# Binding a KfrA N-terminal DNA-binding domain-containing protein from Methylobacteriaceae

Target: MSFDFPKPIREAKVDLSGLTEAQILIRRGVISLGERAFGPRWQSFFATALSEVAGRRITQAQVSQWISGSRPVPDALFEPTRRLAIRAAEDLERRAAEIRMEWAPAAPEEDKADLATLA

Starting minibinder: MYYVKLLAIDKDPNYNVYEYIYEFKTKEDAELFIEKFKELAKENGFEVGEDEDDEGIQMFLFSSISGEVIPLDIGGVILNFYYGYAPIIEQ

Folding the sequences together gives this model.
Amino acid sequence: MSFDFPKPIREAKVDLSGLTEAQILIRRGVISLGERAFGPRWQSFFATALSEVAGRRITQAQVSQWISGSRPVPDALFEPTRRLAIRAAEDLERRAAEIRMEWAPAAPEEDKADLATLA
Amino acid sequence: MYYVKLLAIDKDPNYNVYEYIYEFKTKEDAELFIEKFKELAKENGFEVGEDEDDEGIQMFLFSSISGEVIPLDIGGVILNFYYGYAPIIEQ
Repeated sequence: MSFDFPKPIREAKVDLSGLTEAQILIRRGVISLGERAFGPRWQSFFATALSEVAGRRITQAQVSQWISGSRPVPDALFEPTRRLAIRAAEDLERRAAEIRMEWAPAAPEEDKADLATLA
Repeated sequence: MYYVKLLAIDKDPNYNVYEYIYEFKTKEDAELFIEKFKELAKENGFEVGEDEDDEGIQMFLFSSISGEVIPLDIGGVILNFYYGYAPIIEQ
């Protein structure tokens, strides 16, 4: 299928100077954290996780508005976002440890009964 | 005239936001542009999502693969970002 896309009549960098320095930094942090902790489709997972930490509903739509610059990350969410970041880092460390334990070489012939309790 | 604003968010390093404004003589042409943009995005591995609670009716596109930016070529404009668009504006 060939559709001849037109050229834009205007291209412009969106002015984010209306955001405070703190708002700019947390916006960048949210995007980076989301991708690193939750993968390429992070926005819905991030919204769910942040909702749990903040104790109120945060939607994927709100996250999308934050990263586009349409709305700042609310000041009230700065601390919950930091708590989420620390929690996500701890979870990654825990998951890494679990993977290493599951795939570590078995000790030579541990009790056979213990082998029946593998997780 | 009918206008479509396409938003692109630079993934690195500052996540700058760029807007591209397209002009159409009819609403039908603007709607076709949006549909073709969505088709192109899906063909290149993006997931197209709609924002039900959005206060500005925006759709954002994401790479479905490892978080890498996948370039889109739209009329000679190469977009290496997360993408979205605003609703059609009549003037």

All structures and outcomes here are computed, and none has been confirmed by experiment.

## The binder's sheet and loops

Trial 1. Binder L61, in strand 4, has no consistent target contact. How would L to F at position 61 change the interaction?

Result: It is predicted to strengthen it, and this design becomes the incumbent, the best so far. F61 lies against target Q60, A61 and S64, while binder D51 leaves target A61. The larger ring probably covers helix surface that leucine cannot reach.

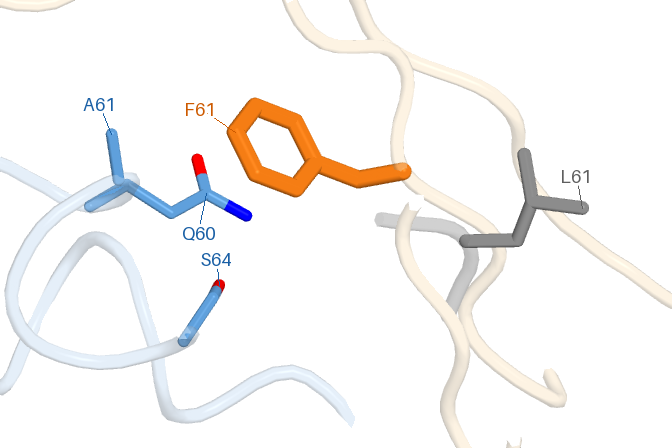
L to F at position 61 beside target Q60, A61 and S64, with the old side chain gray, the new one orange and target residues blue. In every panel, a dashed line is a polar contact in that particular model; some don't hold up in repeat predictions, and the text doesn't count them.

Trial 2. Binder D10 and P71 make no lasting target contact. Do D to K at position 10 and P to T at position 71 leave the target bound more firmly than the incumbent does?

Result: No, about as firmly in the prediction, so neither is kept. The replacements also stay clear of the target.

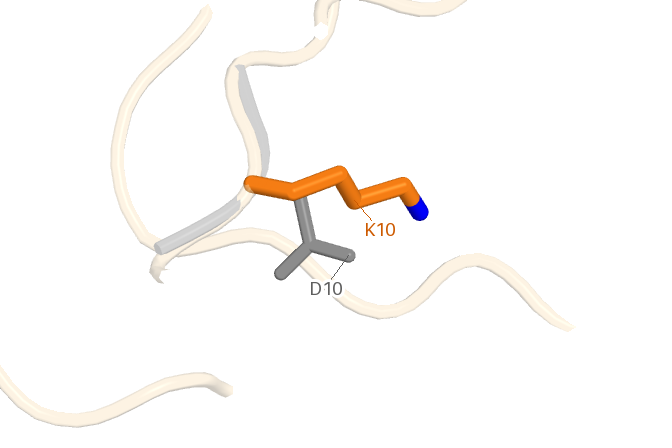
D to K at position 10, with no target residue near enough to draw.

Trial 3. Binder Y18, in strand 2, rests against target K13. Would Y to F at position 18 make binding worse or better?

Result: Neither, as modelled, and tyrosine stays. F18 keeps the contact, suggesting that the hydroxyl is dispensable.

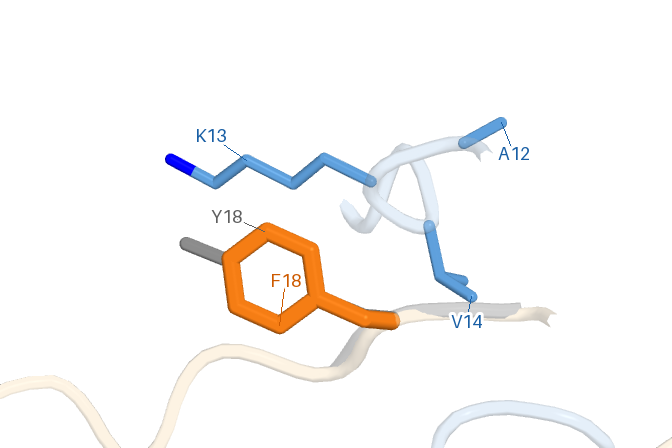
Y to F at position 18 near target A12, K13 and V14.

Trial 4. Binder Y85, in strand 6, covers target S64, Q65 and S68 and hydrogen-bonds to S68 and S70. Is Y to E at position 85 affinity-enhancing, affinity-reducing or affinity-neutral?

Result: Affinity-reducing by prediction, and it is dropped. E85 holds none of these contacts, and binder I9 and M59 lose target S68 and Q65, respectively. This uncharged polar patch seems to suit a broad ring with a hydroxyl better than a carboxylate.

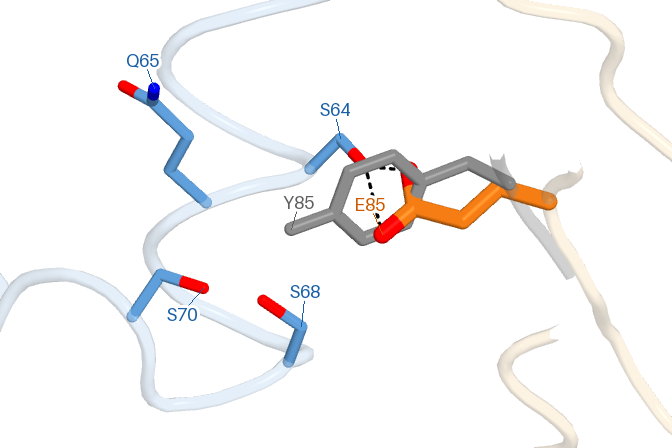
Y to E at position 85 with target S64, Q65, S68 and S70.

## Along the target's N-terminal segment

Trial 5. Binder E23 in strand 2 touches target I9, and binder L40 in the helix touches target F5. How would E to Y at position 23 and L to F at position 40 change the interaction?

Result: They are predicted to weaken it greatly, and both are discarded. Y23 still meets target I9, and F40 reaches target S2, F3 and F5. Binder F37 gains target F5, but binder I21 loses target I9, F24 loses P6, and binder I9 loses S68. The added bulk may unseat the segment, though neither mutation is isolated.

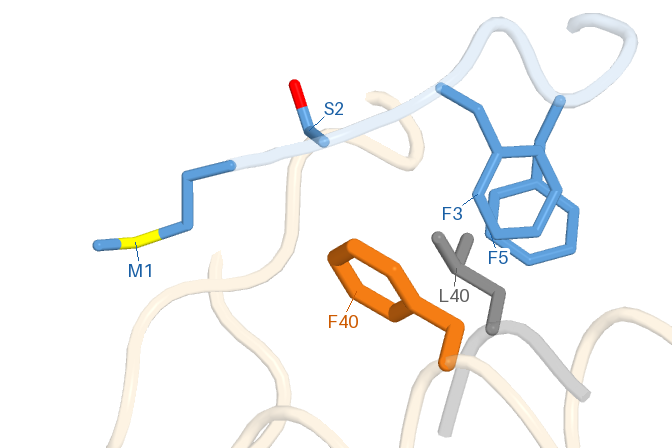
L to F at position 40 near target M1, S2, F3 and F5.

Trial 6. Binder V77, in strand 6, grazes target K7, P8 and E11. Does V to T at position 77 give a firmer hold?

Result: No, the computed hold is about the same, and valine remains. T77 sits against target P8, its similar shape apparently serving equally well.

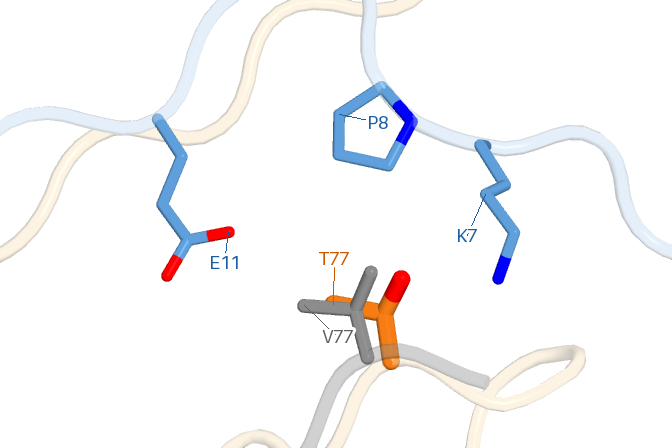
V to T at position 77 beside target K7, P8 and E11.

Trial 7. Binder N16 touches target K13, Y22 lies along target P6, K7 and P8, and G49 has no regular contact. Would N to D at position 16, Y to W at position 22 and G to S at position 49 make binding worse or better?

Result: Better, as predicted, and all three enter the incumbent. D16 adds a salt bridge to target K13. W22 lies against target P6 and P8 and hydrogen-bonds to the P6 backbone, while S49 only brushes target Q60. Charge pairing and the indole's hydrogen bond are both plausible contributors, but the credit cannot be divided.

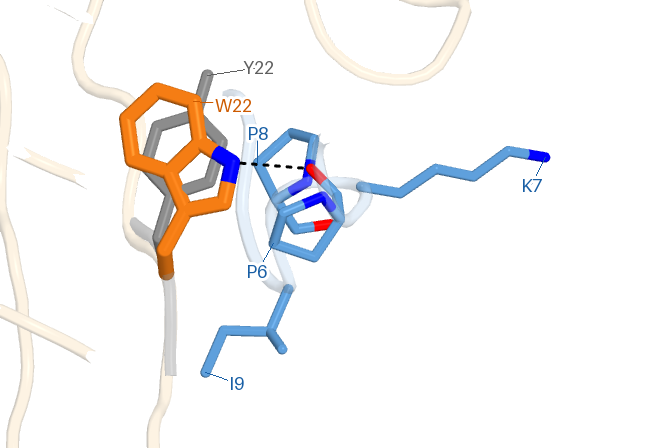
Y to W at position 22 alongside target P6, K7, P8 and I9.

## Strand 6 and the target's helices

Trial 8. Binder K11 and S66 skim target E35 and P40, respectively. Binder Y83 contacts target Q43, S64 and I67 and hydrogen-bonds to Q60 and S64. How would you categorise K to H at position 11, S to K at position 66 and Y to E at position 83 for affinity?

Result: Strongly affinity-reducing in the model, so none is kept. H11 still skims target E35, K66 has no stable contact, and E83 makes only a hydrogen bond to target Q43. Binder Y82 loses its bond to target E35. A charge near nonpolar target I67 may be costly, although the other mutations could contribute.

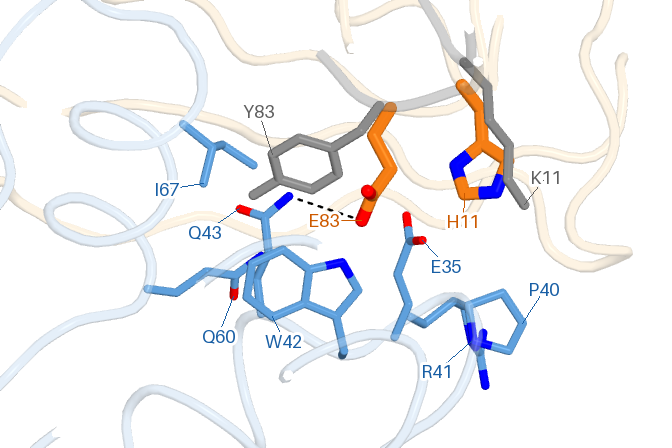
Y to E at position 83 and K to H at position 11 among target E35, R41, Q43, Q60 and I67.

Trial 9. Binder G84 and P87, both in strand 6, have no persistent target contact. How would G to A at position 84 and P to I at position 87 change the interaction?

Result: They are expected to strengthen it, and both join the incumbent. Neither new residue engages the target. Elsewhere, binder D54 gains a salt bridge to target R71 and binder I65 meets target R41, while binder Y85 rests less on target S68. Glycine and proline often destabilise strands, so the benefit may come from a steadier sheet.

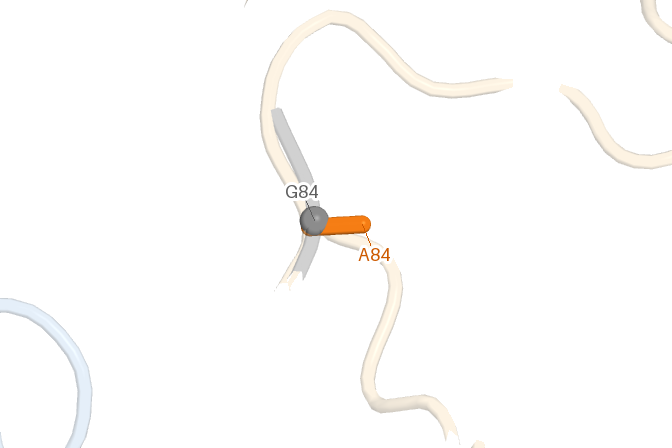
G to A at position 84, with no target residue close enough to show.

Trial 10. Binder Y18 touches target K13, and binder Y83 contacts target Q43, Q60, S64 and I67. Do Y to W at position 18 and Y to T at position 83 bind the target more firmly?

Result: No, about as firmly by prediction, and the incumbent stands. W18 adds target A12, while T83 only hydrogen-bonds to target Q43. Unless W18 compensates, losing the ring at 83 cannot alone explain trial 8.

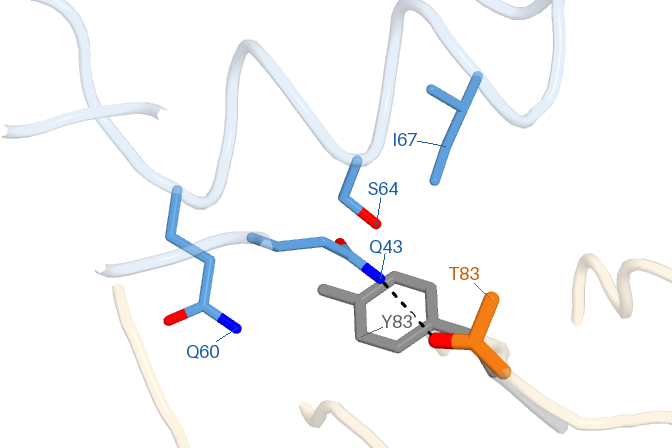
Y to T at position 83 facing target Q43, Q60, S64 and I67.

## Strand 2 and the binder's helix

Trial 11. Binder V17 pairs its backbone with target V14 and nestles against V14 and S68, while binder Y18 touches target K13. Would V to S at position 17 and Y to I at position 18 make binding worse or better?

Result: Worse, as modelled, and both are dropped. The contacts persist, and S17 adds a hydrogen bond to the target S68 backbone. However, binder Y15 loses target R27, I31 and E35. A small polar residue at 17 or the missing ring at 18 may shift the preceding loop.

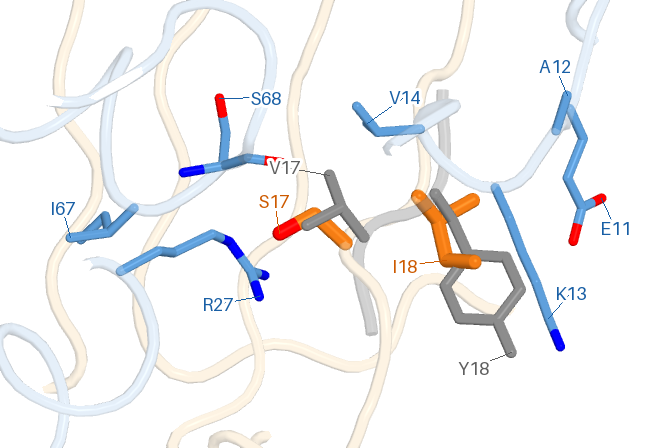
V to S at position 17 and Y to I at position 18 near target K13, V14, R27 and S68.

Trial 12. Binder F33, in the helix, touches target F5 and P6. Does F to L at position 33 enhance affinity, reduce it or leave it alone?

Result: It is computed to be affinity-neutral and is not adopted. L33 loses target P6 but keeps F5, where a smaller hydrophobic group seems sufficient.

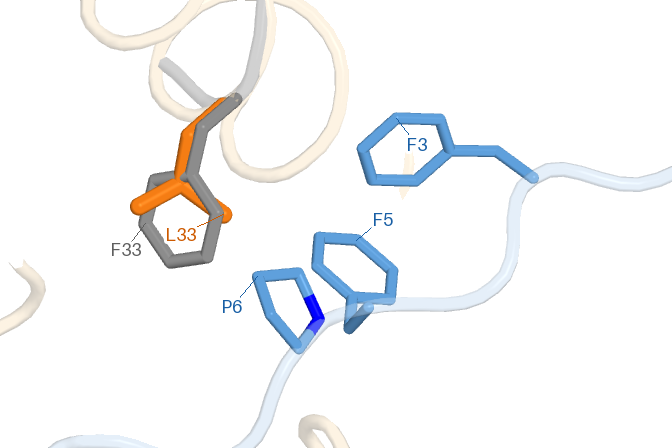
F to L at position 33 beside target F3, F5 and P6.

Trial 13. Binder N14 lightly touches target R27 and R28, and binder L40 meets target F5. How would N to E at position 14 and L to F at position 40 change the interaction?

Result: They likely wouldn't change it, according to the prediction, and neither is retained. E14 forms no salt bridge with the arginines, and F40 contacts just target F5. This makes Y23 the likelier cause in trial 5, although the incumbent has since changed.

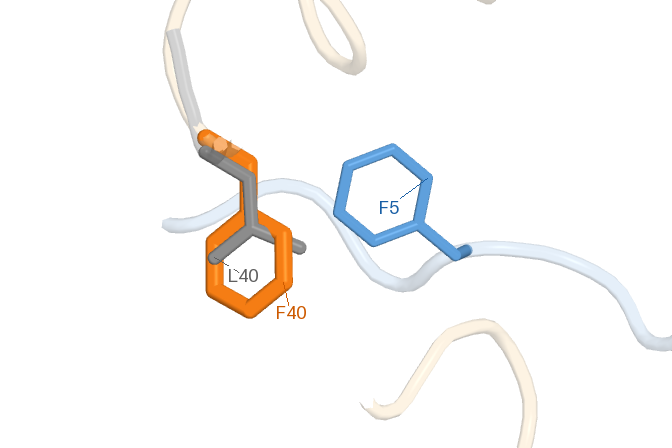
L to F at position 40 next to target F5.

Trial 14. Binder V17 sits against target V14 and S68. Does V to F at position 17 give a firmer hold?

Result: No, the modelled hold is similar, and valine stays. F17 preserves the backbone pairing and reaches target I67, but binder I9 loses target I67 and S68. The ring may simply take over its neighbour's role.

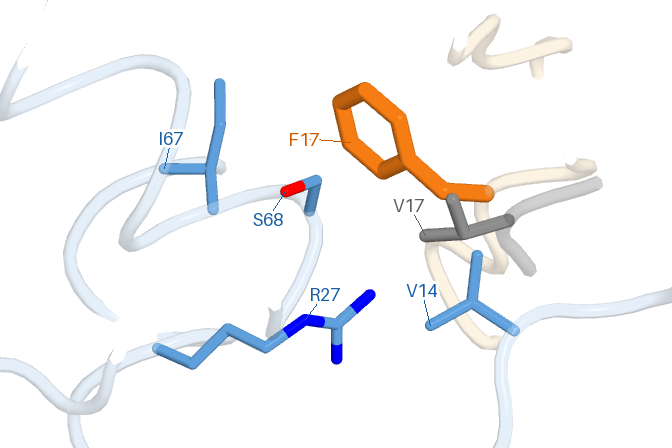
V to F at position 17 with target V14, R27, I67 and S68.

Trial 15. Binder L32, in the helix, leans on target F3. Would L to I at position 32 make binding worse or better?

Result: Neither, by prediction, so leucine remains. I32 keeps the contact, probably because it offers similar nonpolar surface.

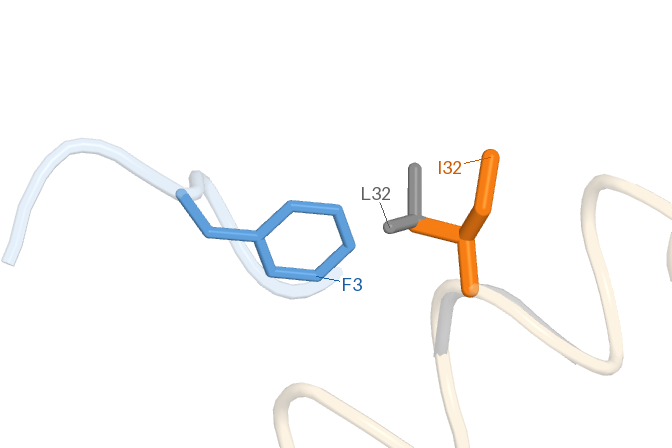
L to I at position 32 beside target F3.

Trial 16. Binder Y20 touches target E11, K36 lies against target F3 and F5, and F61 covers target Q60, A61 and S64. How would you categorise Y to F at position 20, K to R at position 36 and F to N at position 61 for affinity?

Result: Affinity-reducing in the prediction, and all are rejected. F20 and R36 keep their contacts, but N61 only grazes target Q60 and S64. Binder Y15 also loses target E35, and binder I65 loses target R41. Trial 1 points to the missing ring at 61, though it is not isolated here.

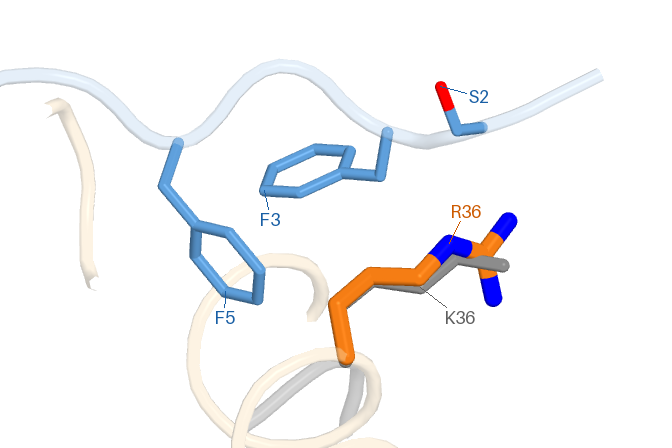
K to R at position 36 near target S2, F3 and F5.

## The whole interface

The best design carries the mutations of trials 1, 7 and 9 and is predicted to bind far better than the start.

Final sequence: MYYVKLLAIDKDPNYDVYEYIWEFKTKEDAELFIEKFKELAKENGFEVSEDEDDEGIQMFFFSSISGEVIPLDIGGVILNFYYAYAIIIEQ

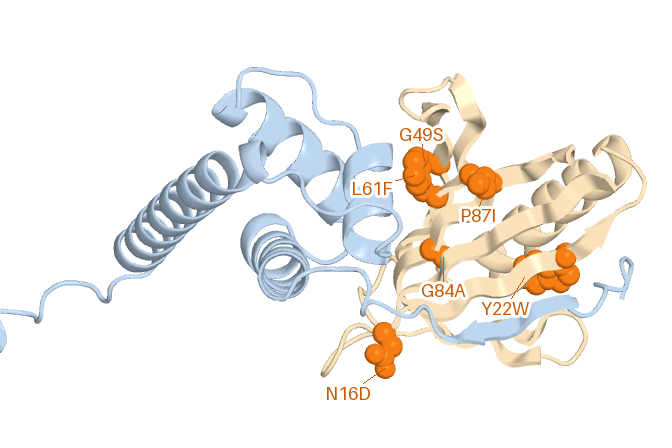
The final complex, with the target pale blue, the binder pale orange and side chains that differ from the start as orange spheres.

The predictions favor a binder whose strand 2 pairs, through positions 17, 19 and 21, with the target's backbone from I9 to V14. Hydrophobic residues at binder positions 32, 33 and 40 cradle target F3 and F5, with some freedom in shape. D16 against target K13 and W22 against the target's prolines are favored as part of a group.

On the target's helix around S64, the clearest predicted preferences are phenylalanine at binder position 61 and tyrosine at 85. Binder Y83 also contacts this helix but may be replaceable. Behind these contacts, the predictions favor A84 and I87 together over glycine and proline.

They disfavor glutamate at 85 and, less certainly because other mutations came along, glutamate at 83, tyrosine at 23, asparagine at 61, and serine at 17 paired with isoleucine at 18.